The surface covered by this antibody Fv was mostly helical and rich in charge, with acidic and basic side chains surrounding a few alanines, leucines and a tryptophan. It belonged to an ESX-1 secretion-associated protein from Nocardia. All structures and binding effects described here were predicted by computation, and none was measured.

Target sequence: MSLPTQQEIFTNALRHLDLARAALAESRDWLASDWAGVETGLSLPREVGEQRTRVRTAISAAKNEVDDARHALHEALRHYAPPEHGRVLEDPRAEIADDRGTR

Starting Fv: VH: QVQLQQSGAELMKPGASVKISCKATGYIFTFYTMEWVKQRPGHGLEWIGEIDPKSGITNYNEKFKGKATFTADTSSNTAYMQLSSLTSEDSAVYYCAREPAVSIEDGDYWGQGTSVTVSS VL: DIKMTQSPSSMYASLGERVTITCKASQDINKNLSWFQQKPGKSPKTLIYRADWLLDGVPSRFSGSGSGQDYSLTISSLEYEDMGIYYCLQDFDFPETFGSGTKLEIK

Predicted starting complex, target first:
């Protein structure tokens, strides 16, 4: 196949947006994690805490924009026939890993 | 179809520990946070915390730090919550729930619940 | 912690009535709010994500709205199967927090 179908294009874009959403969620999780200073009763300086709050707010806004795009792609894909029963769900992570492997 | 299947009911003694399992099917396990929720009979819902199955990063409600411990096994698509030092206050139904998302995946985003009873 | 004030705590309504349940957040949560239904003896079921996105398989008589601090769940025409307890949840910031629930009963 020299050119993909529109369904293939949307499916691949959606897979990458799923990964982007997961990465944003992981970043938010890291920012909320306990850090070494908690064990000794330390707290963040006020300015650092303010910047962390700014970053978490920005991540939340970015996740919302990614979700808007994901929703639009899901709506576009509903235009096409649904997959047949018996198809096996594939791990999109495995396909992306193969792309890293020079293919 | 998204499905979360939890382990069965537990009758426990005070001071013991219990580990509840939550097996996920019908979606990519590592793409979504798994959440844990407590419900006492006739009461509301309490968020215990969550785990990112890919990274293993956990975020706990401060109320449950030291009480609950989350793990996830990506080879079996199963999340776990361990409750330690059980008291009567820990008697409840515990749910796992996948975070909701705008997606075409129908199904049950909540497990069926695991009843834990701590008898004195 | 972000406090979610849900109202009413309980209500009675007739079949076919329009029902509205509200949640007010103690700060702007930027539509990071989900709605859940729990029927007696059952686990919760997710109805709505991101304030107004109805999940597939949820009846179209359900809708969500709101922004900032103020959010609503509406049932356009109440059916017997809609009886249960409704919860909102904010996931804008940790800890995630639920509303106290709204028990919906049919008169």
């Amino acid at each position: 196949m020299s050119l993909p179908t529109q369904q293939e294009i949307f499916t691949n874009a959606l897979r990458h947006l799923d990964l982007a959403r997961a990465a944003l969620a992981e970043s938010r999780d890291w920012l909320a994690s306990d850090w070494a200073g908690v064990e000794t009763g330390l707290s963040l300086p006020r300015e650092v805490g303010e910047q962390r709050t700014r970053v978490r707010t920005a991540i939340s806004a970015a996740k919302n924009e990614v979700d808007d795009a994901r929703h639009a792609l899901h709506e576009a894909l509903r235009h096409y026939a649904p997959p047949e029963h018996g198809r096996v769900l594939e791990d999109p992570r495995a396909e992306i890993a193969d792309d890293r492997g020079t293919r | 179809q998204v499905q979360l299947q939890q382990s069965g009911a537990e009758l426990m003694k005070p001071g013991a520990s219990v580990k509840i399992s939550c097996k996920a099917t019908g979606y990519i396990f590592t793409f979504y946070t798994m959440e844990w929720v407590k419900q006492r009979p006739g009461h509301g819902l309490e968020w215990i915390g969550e785990i990112d199955p890919k990274s293993g990063i956990t975020n706990y409600n401060e109320k449950f730090k030291g009480k609950a411990t989350f793990t996830a096994d990506t080879s079996s698509n199963t999340a776990y919550m361990q409750l330690s030092s059980l008291t009567s206050e820990d008697s409840a139904v515990y749910y796992c729930a996948r975070e909701p998302a705008v997606s075409i995946e129908d199904g049950d985003y909540w497990g069926q619940g695991t009843s834990v009873t701590v008898s004195s | 912690d972000i406090k979610m004030t849900q109202s009413p705590s309980s209500m009675y309504a007739s079949l076919g009535e329009r029902v509205t349940i509200t949640c007010k957040a103690s700060q702007d949560i930027n539509k990071n709010l989900s709605w859940f239904q729990q029927k007696p003896g059952k686990s919760p079921k997710t109805l709505i994500y991101r304030a107004d996105w109805l999940l597939d398989g949820v009846p179209s008589r359900f809708s969500g709205s709101g922004s900032g601090q103020d959010y609503s769940l509406t049932i356009s025409s109440l059916e017997y199967e809609d009886m249960g307890i409704y919860y909102c949840l904010q996931d804008f910031d940790f800890p995630e927090t639920f509303g106290s629930g709204t028990k919906l009963e049919i008169k």

Residues are numbered sequentially along each chain, not by an antibody scheme. Binder residues carry the label VH or VL, and unlabelled residues belong to the target. Each mutant was made from the baseline, the best design up to that point, and compared with it.

The first mutant changed VL asparagine 32 to glycine, VL tyrosine 49 to asparagine, VL arginine 50 to threonine and VL aspartate 93 to glutamate, and was a poorer predicted binder. In the starting design, VL Tyr49, a framework residue beside CDR-L2, hydrogen-bonded to the target's Arg21 and Asp67. VL Arg50 hydrogen-bonded to Asn64, and VL Asp93 formed a salt bridge with Arg56. Shorter side chains at VL 49 and 50 may have fallen short of their partners, but the mutant could not be placed reliably on the target, so its contacts were unknown.

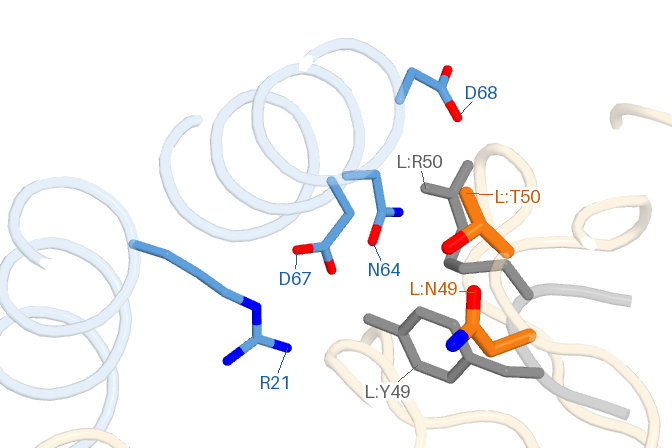
VL arginine 50 to threonine and VL tyrosine 49 to asparagine, with old side chains in gray, new ones in orange, and target Arg21, Asn64, Asp67 and Asp68 in blue. These views use one predicted model apiece and draw its polar contacts as dashes; a bond that most other predictions lack is treated as absent in the text.

Changing VL arginine 50 to tyrosine alone was also computed to be unfavorable. This CDR-L2 arginine had rested against Asn64 and bonded to both its side chain and its backbone. No dependable model of the new complex emerged, but a rigid, neutral ring plausibly made a poor substitute for a flexible cation near Asp67 and Asp68.

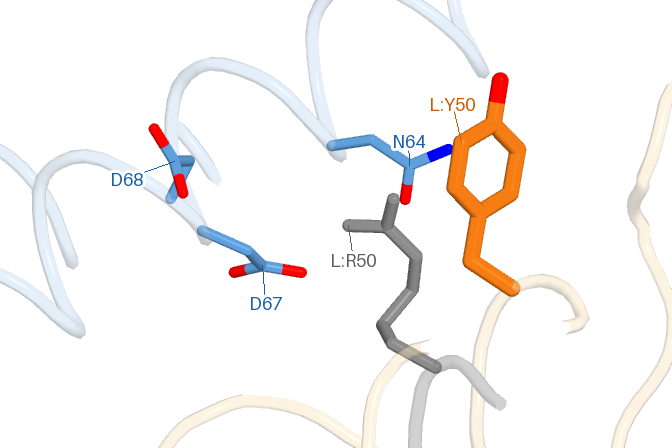
VL arginine 50 to tyrosine, beside target Asn64, Asp67 and Asp68.

Together, VH phenylalanine 31 to aspartate, VH aspartate 52 to lysine, VH lysine 54 to histidine and VH isoleucine 104 to glutamine were expected to hurt. VH Phe31 in CDR-H1 had packed against Asp18 and Leu19, and VH Ile104 in CDR-H3 against His74. A carboxylate near Asp18 might have traded packing for repulsion, although the uncertain binding geometry left the cause open.

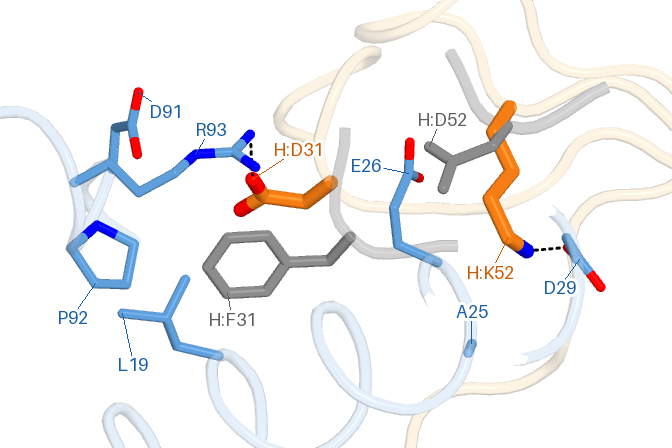
VH phenylalanine 31 to aspartate and VH aspartate 52 to lysine, near target Leu19, Ala25, Glu26 and Asp29.

Combining VH phenylalanine 31 to isoleucine, VH alanine 101 to tyrosine, VH valine 102 to aspartate and VL tyrosine 49 to aspartate gave a poorer predicted binder. VH Val102 had lain against His71 while its backbone bonded to Arg70. Adding charge there and beside Asp67, the partner of VL Tyr49, may have been costly, but the new arrangement was too uncertain to tell.

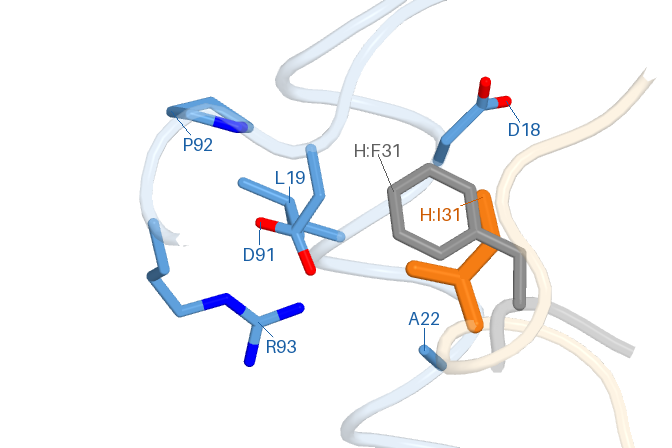
VH phenylalanine 31 to isoleucine, near target Asp18, Leu19 and Ala22.

The set of VH isoleucine 57 to tryptophan, VH proline 100 to aspartate, VH alanine 101 to glycine and VL aspartate 93 to glutamine was computed to be unfavorable. VH Ile57 in CDR-H2 had sat on Asp29 and Trp30, whereas VH Pro100 and VH Ala101 only grazed the target. Crowding at VH 57 and a looser CDR-H3 were both possible, with no trustworthy structure to distinguish them.

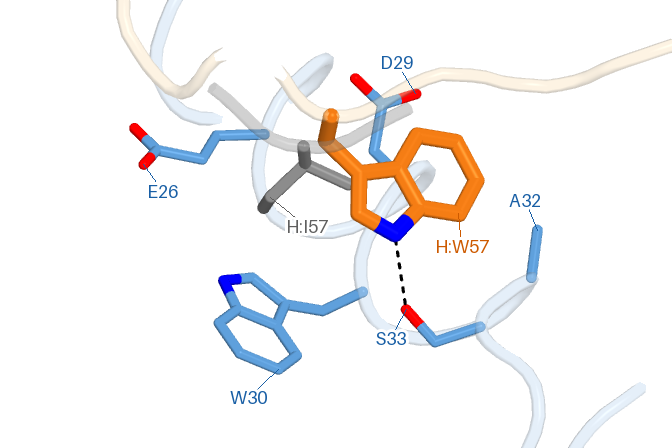
VH isoleucine 57 to tryptophan, near target Asp29, Trp30 and Ser33.

On its own, VH isoleucine 104 to proline left predicted binding about the same, and the baseline was kept. Proline gave up the packing against His74, while VL Phe94 gained contact with Arg28. Either the isoleucine contributed little or the gain elsewhere offset its loss.

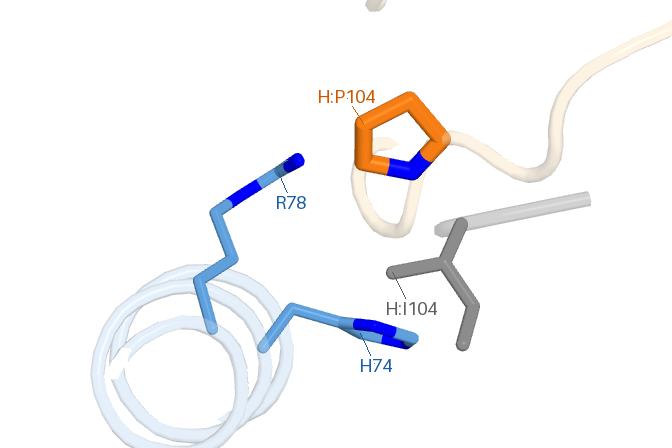
VH isoleucine 104 to proline, with target His74 and Arg78.

The next mutant, with VH isoleucine 28, VH threonine 30, VH isoleucine 57 and VL aspartate 91 each changed to glycine, was a poorer predicted binder. It lacked the side chain that had covered Asp29 and Trp30, and its position on the target was unresolved. VL Asp91 had bonded to Arg28 through its backbone, which glycine retains, but so much added flexibility may have unsettled the loops.

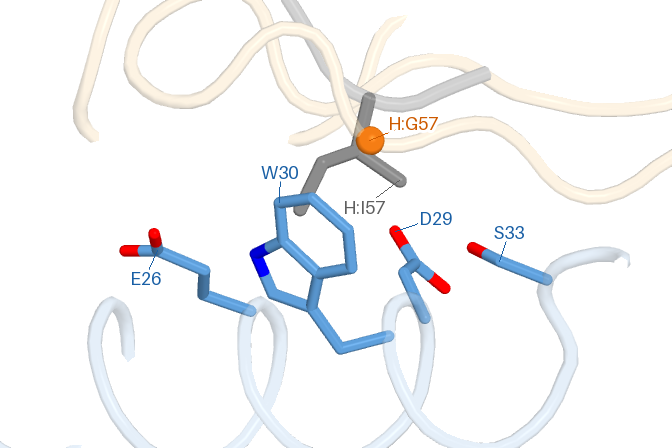
VH isoleucine 57 to glycine, near target Glu26, Asp29, Trp30 and Ser33.

Changing VH glycine 26 to asparagine, VH isoleucine 57 to valine, VH serine 103 to arginine and VL tyrosine 49 to histidine was expected to hurt. VH Gly26 had made no lasting contact, and VH Ser103 only brushed His74. The other two mutations shortened side chains that had reached Trp30 and Asp67, but without a reliable complex neither could be blamed.

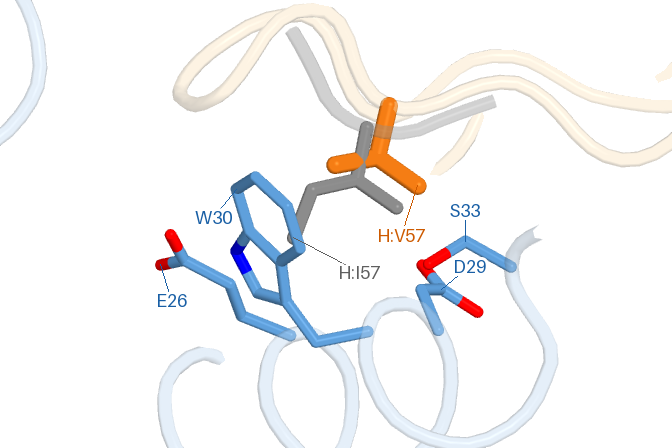
VH isoleucine 57 to valine, near target Glu26, Asp29, Trp30 and Ser33.

A mutant carrying VH isoleucine 104 to alanine, VL asparagine 32 to glutamine, VL tyrosine 49 to arginine and VL phenylalanine 92 to isoleucine was a poorer predicted binder. Arginine at VL 49 could in principle pair with Asp67, but it would also approach the positive Arg21. VL Phe92 had held Arg28 through its backbone, and the doubtful placement of the mutant left the fate of that bond unknown.

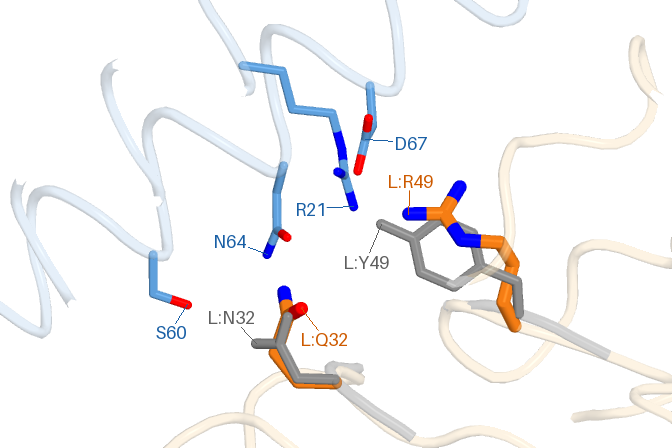
VL tyrosine 49 to arginine and VL asparagine 32 to glutamine, overlaid on the earlier design's pose with target Arg21, Ser60, Asn64 and Asp67.

The single mutation VH aspartate 52 to phenylalanine produced a far better predicted binder, which replaced the starting design as the baseline. This CDR-H2 aspartate had sat close to the like charges of Glu26 and Asp29. Phenylalanine instead packed against Ala22, Ala25 and Glu26. The gain probably came from both relieving repulsion and covering a nonpolar patch, since alanines leave room on a helix for a ring to lie flat. Nearby, VH Phe31 reached Ala22, and VH Ser55 gained a hydrogen bond to Glu26 and packing against Trp30, although VH Tyr32 lost its bond to Arg70.

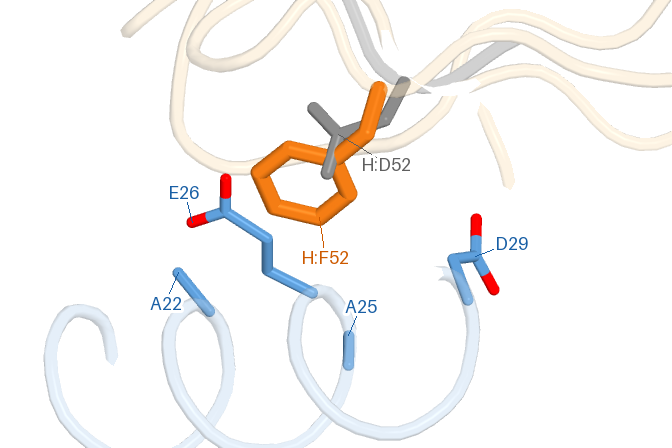
VH aspartate 52 to phenylalanine, with target Ala22, Ala25, Glu26 and Asp29.

On this baseline, VH serine 55 to phenylalanine was computed to be roughly neutral and was not retained. The ring still touched Trp30 but could not supply the serine's hydrogen bond to Glu26, and VH Phe52 lost contact with Ala22. With new salt bridges appearing elsewhere, the mutant seemed to exchange interactions of similar worth.

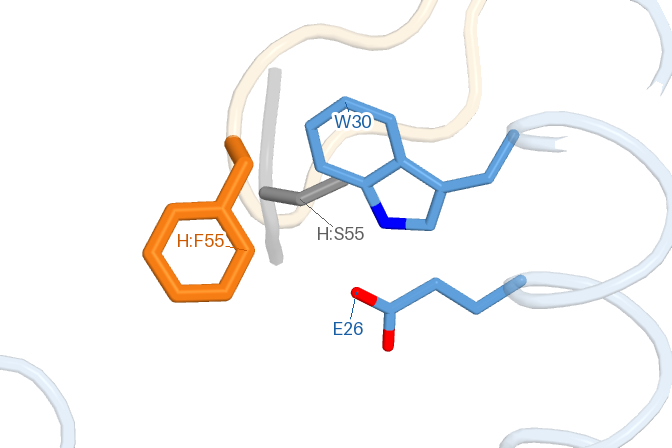
VH serine 55 to phenylalanine, with target Glu26 and Trp30.

Changing VL aspartate 56 to glutamine made little predicted difference, so the aspartate stayed. The CDR-L2 residue lost a salt bridge with Arg78 and a hydrogen bond to His74, and found no steady replacement. Charge pairs exposed to water often contribute little, which may have been the case here.

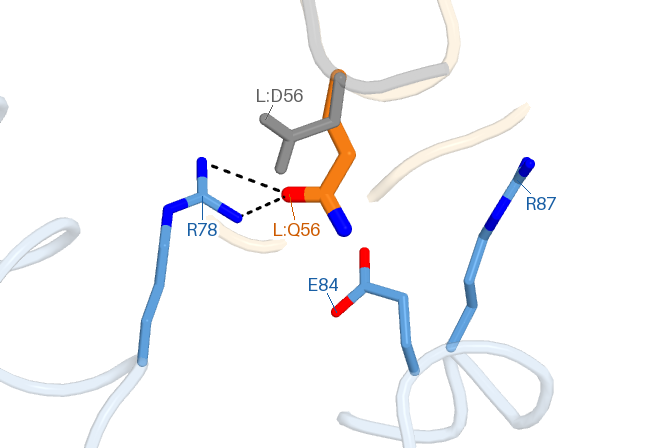
VL aspartate 56 to glutamine, with the old binder overlaid on the new pose near target Arg78, Glu84 and Arg87.

The pair VH threonine 33 to glutamate and VH lysine 54 to histidine was expected to help, and both entered the baseline. The lysine had scarcely reached Glu26, whereas histidine hydrogen-bonded to it and packed against it and Arg93. VH Glu33 in CDR-H1 made closer contact with Asp29, despite their like charges. VH Ile28 also settled against Leu89, Glu90 and Asp91 near the target's C-terminus, while VH Val102 left His71. The histidine offered the more obvious chemical benefit, but neither mutation was tested alone.

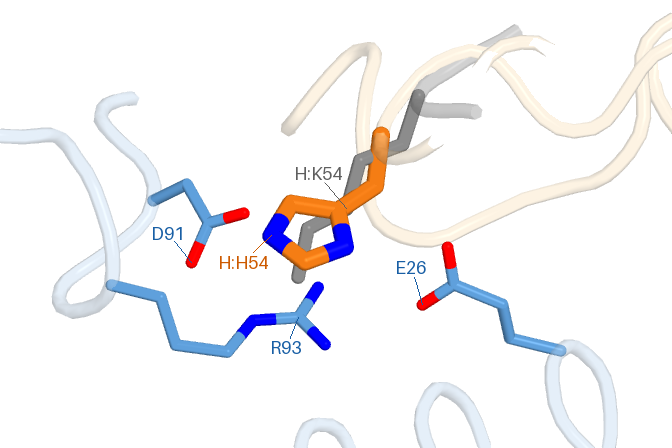
VH lysine 54 to histidine, with target Glu26, Asp91 and Arg93.

With VH alanine 101 to lysine and VL tyrosine 49 to asparagine, predicted binding was essentially unchanged, and neither was kept. The lysine exchanged packing against Arg21 for a salt bridge with Asp18, while the asparagine lost the tyrosine's bonds to Arg21 and Asp67. Arg21 paired with VH Glu33 instead. VL Tyr49 was thus dispensable in this setting, perhaps because the new salt bridges compensated.

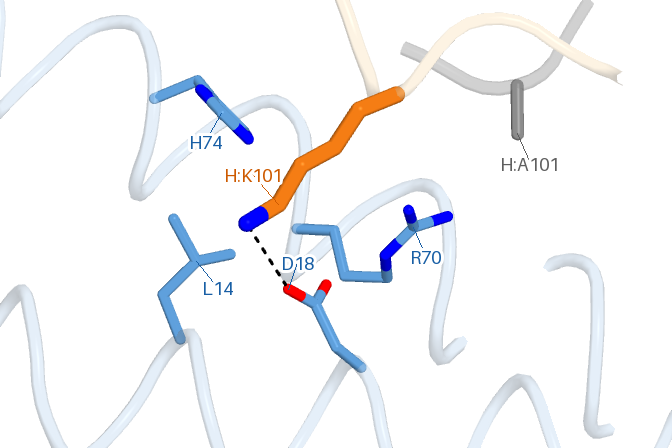
VH alanine 101 to lysine, with the old binder overlaid on the new pose near target Leu14, Asp18, Arg70 and His74.

Taken together, VH tyrosine 32 to phenylalanine, VH phenylalanine 52 to tyrosine, VL tyrosine 49 to glycine and VL aspartate 91 to asparagine were computed to be unfavorable. VH Tyr52 bonded to the backbone of Ala22 but no longer packed against either alanine, and VH Ser55 lost its backbone bond to Glu26 and its contact with Trp30. VL Gly49 made no lasting contact, whereas VH Phe32 gained packing against Arg21 and VL Asn91 kept the backbone bond to Arg28. The added hydroxyl may have displaced the ring from the alanine patch, though the loss at VL 49 could also have mattered.

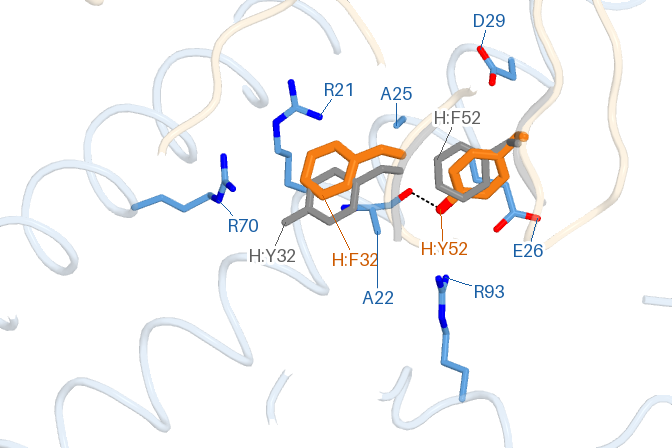
VH phenylalanine 52 to tyrosine and VH tyrosine 32 to phenylalanine, near target Arg21, Ala22, Ala25 and Glu26.

The mutation VL aspartate 93 to glutamate was expected neither to help nor to hurt, and the baseline stood. The longer CDR-L3 side chain lost the salt bridge with Arg56, so conserving charge did not conserve the contact. Elsewhere, VH Ile104 left Leu14 and VH Glu33 paired with Arg28, possibly making up the difference.

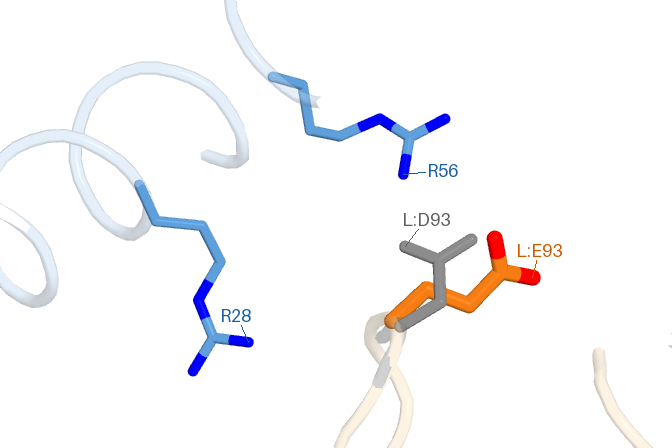
VL aspartate 93 to glutamate, with target Arg28 and Arg56.

Combining VH isoleucine 28 to histidine, VH isoleucine 57 to leucine, VH asparagine 59 to arginine and VL tyrosine 49 to aspartate gave a far poorer predicted binder. VH Asn59 in CDR-H2 had bonded to the backbone of Asp29 and Ser33, and arginine bonded to that of Ala32 instead. VH Leu57 kept Trp30 but shifted toward Glu26, VH His28 stayed against the C-terminal segment, and VL Asp49 lost the tyrosine's contacts. VH Phe31 and VH Phe52 both came away from Ala22, and VH His54 stopped packing against Glu26. The pattern suggested a disturbed fit across CDR-H2, without identifying one responsible mutation.

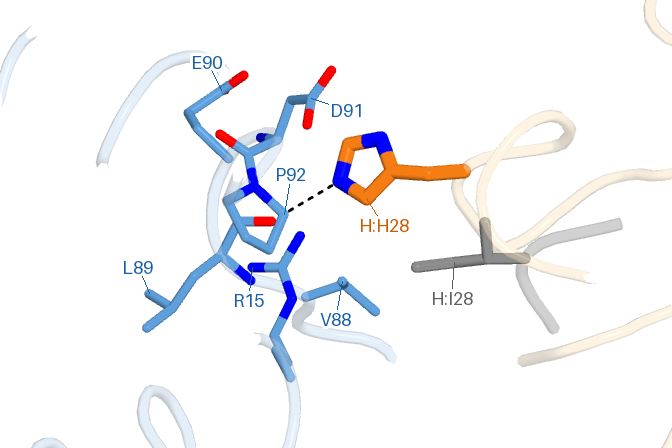
VH isoleucine 28 to histidine, near target Val88, Leu89, Glu90 and Asp91.

Combining VH phenylalanine 31 to leucine, VH histidine 54 to arginine, VH isoleucine 57 to proline and VL tryptophan 53 to tyrosine was computed to be favorable, and all four were carried forward. VH Arg54 turned the hydrogen bond with Glu26 into a salt bridge. VH Leu31 gave up Asp18 and the C-terminal segment but kept Leu19 and Ala22, adding a backbone bond to Arg21. VH Pro57 still covered Asp29 and Trp30. In CDR-L2, VL Tyr53 stayed against Asp68 and His71, hydrogen-bonding to the aspartate where tryptophan had bonded to the histidine. VH Glu33 also paired with Arg21 and VH Ser55 bonded to Trp30, while VH Ile28 released the C-terminal segment. Better polar pairing along the helices was a plausible explanation, but the credit belonged to the group.

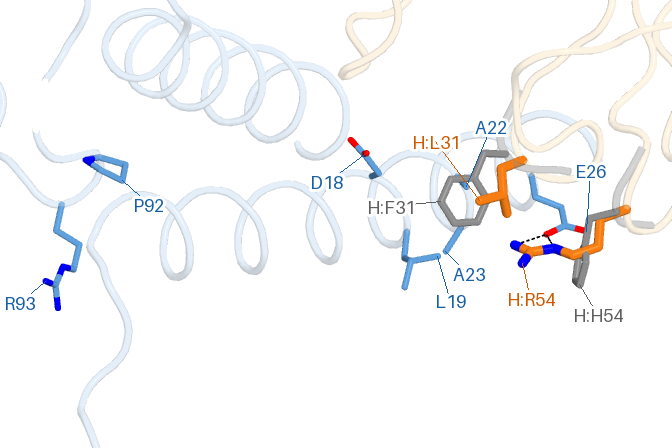
VH phenylalanine 31 to leucine and VH histidine 54 to arginine, near target Asp18, Leu19, Ala22 and Glu26.

This mutant was the best design overall, a far better predicted binder than the start, with a confidently modelled interface. It carried VH Leu31, VH Glu33, VH Phe52, VH Arg54, VH Pro57 and VL Tyr53.

Final Fv: VH: QVQLQQSGAELMKPGASVKISCKATGYIFTLYEMEWVKQRPGHGLEWIGEIFPRSGPTNYNEKFKGKATFTADTSSNTAYMQLSSLTSEDSAVYYCAREPAVSIEDGDYWGQGTSVTVSS VL: DIKMTQSPSSMYASLGERVTITCKASQDINKNLSWFQQKPGKSPKTLIYRADYLLDGVPSRFSGSGSGQDYSLTISSLEYEDMGIYYCLQDFDFPETFGSGTKLEIK

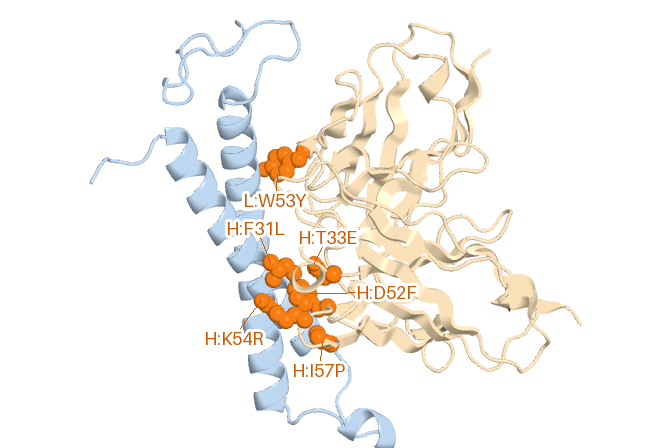
The whole final complex, with the target in pale blue, the binder in pale orange and the side chains that differ from the start as orange spheres.

Above all, the predictions favored a nonpolar ring at VH 52, lying over Ala22 and Ala25 in place of an acid beside Glu26 and Asp29. Phenylalanine there was the only improvement traced to a single mutation. With less certainty, they favored a hydrogen-bond donor or cation that reached Glu26 from VH 54, a hydrophobic side chain at VH 31 against Leu19 and Ala22, a glutamate at VH 33 within reach of Arg21, proline at VH 57 against Trp30, and tyrosine at VL 53 beside Asp68. The best design also retained VH Asn59 against the target backbone, the CDR-L3 backbone bonds to Arg28, and VL Arg50, which finally packed against Asn64 and paired with Asp68.

The predictions disfavored tyrosine at VL 50, several loop glycines introduced at once, and combinations that disturbed both the alanine patch and the neighboring CDR-H2 contacts while also removing VL Tyr49. They were largely indifferent to losing the salt bridge to either Arg56 or Arg78, which suggested that close fit around Ala22, Ala25 and Glu26 mattered more than those charge pairs.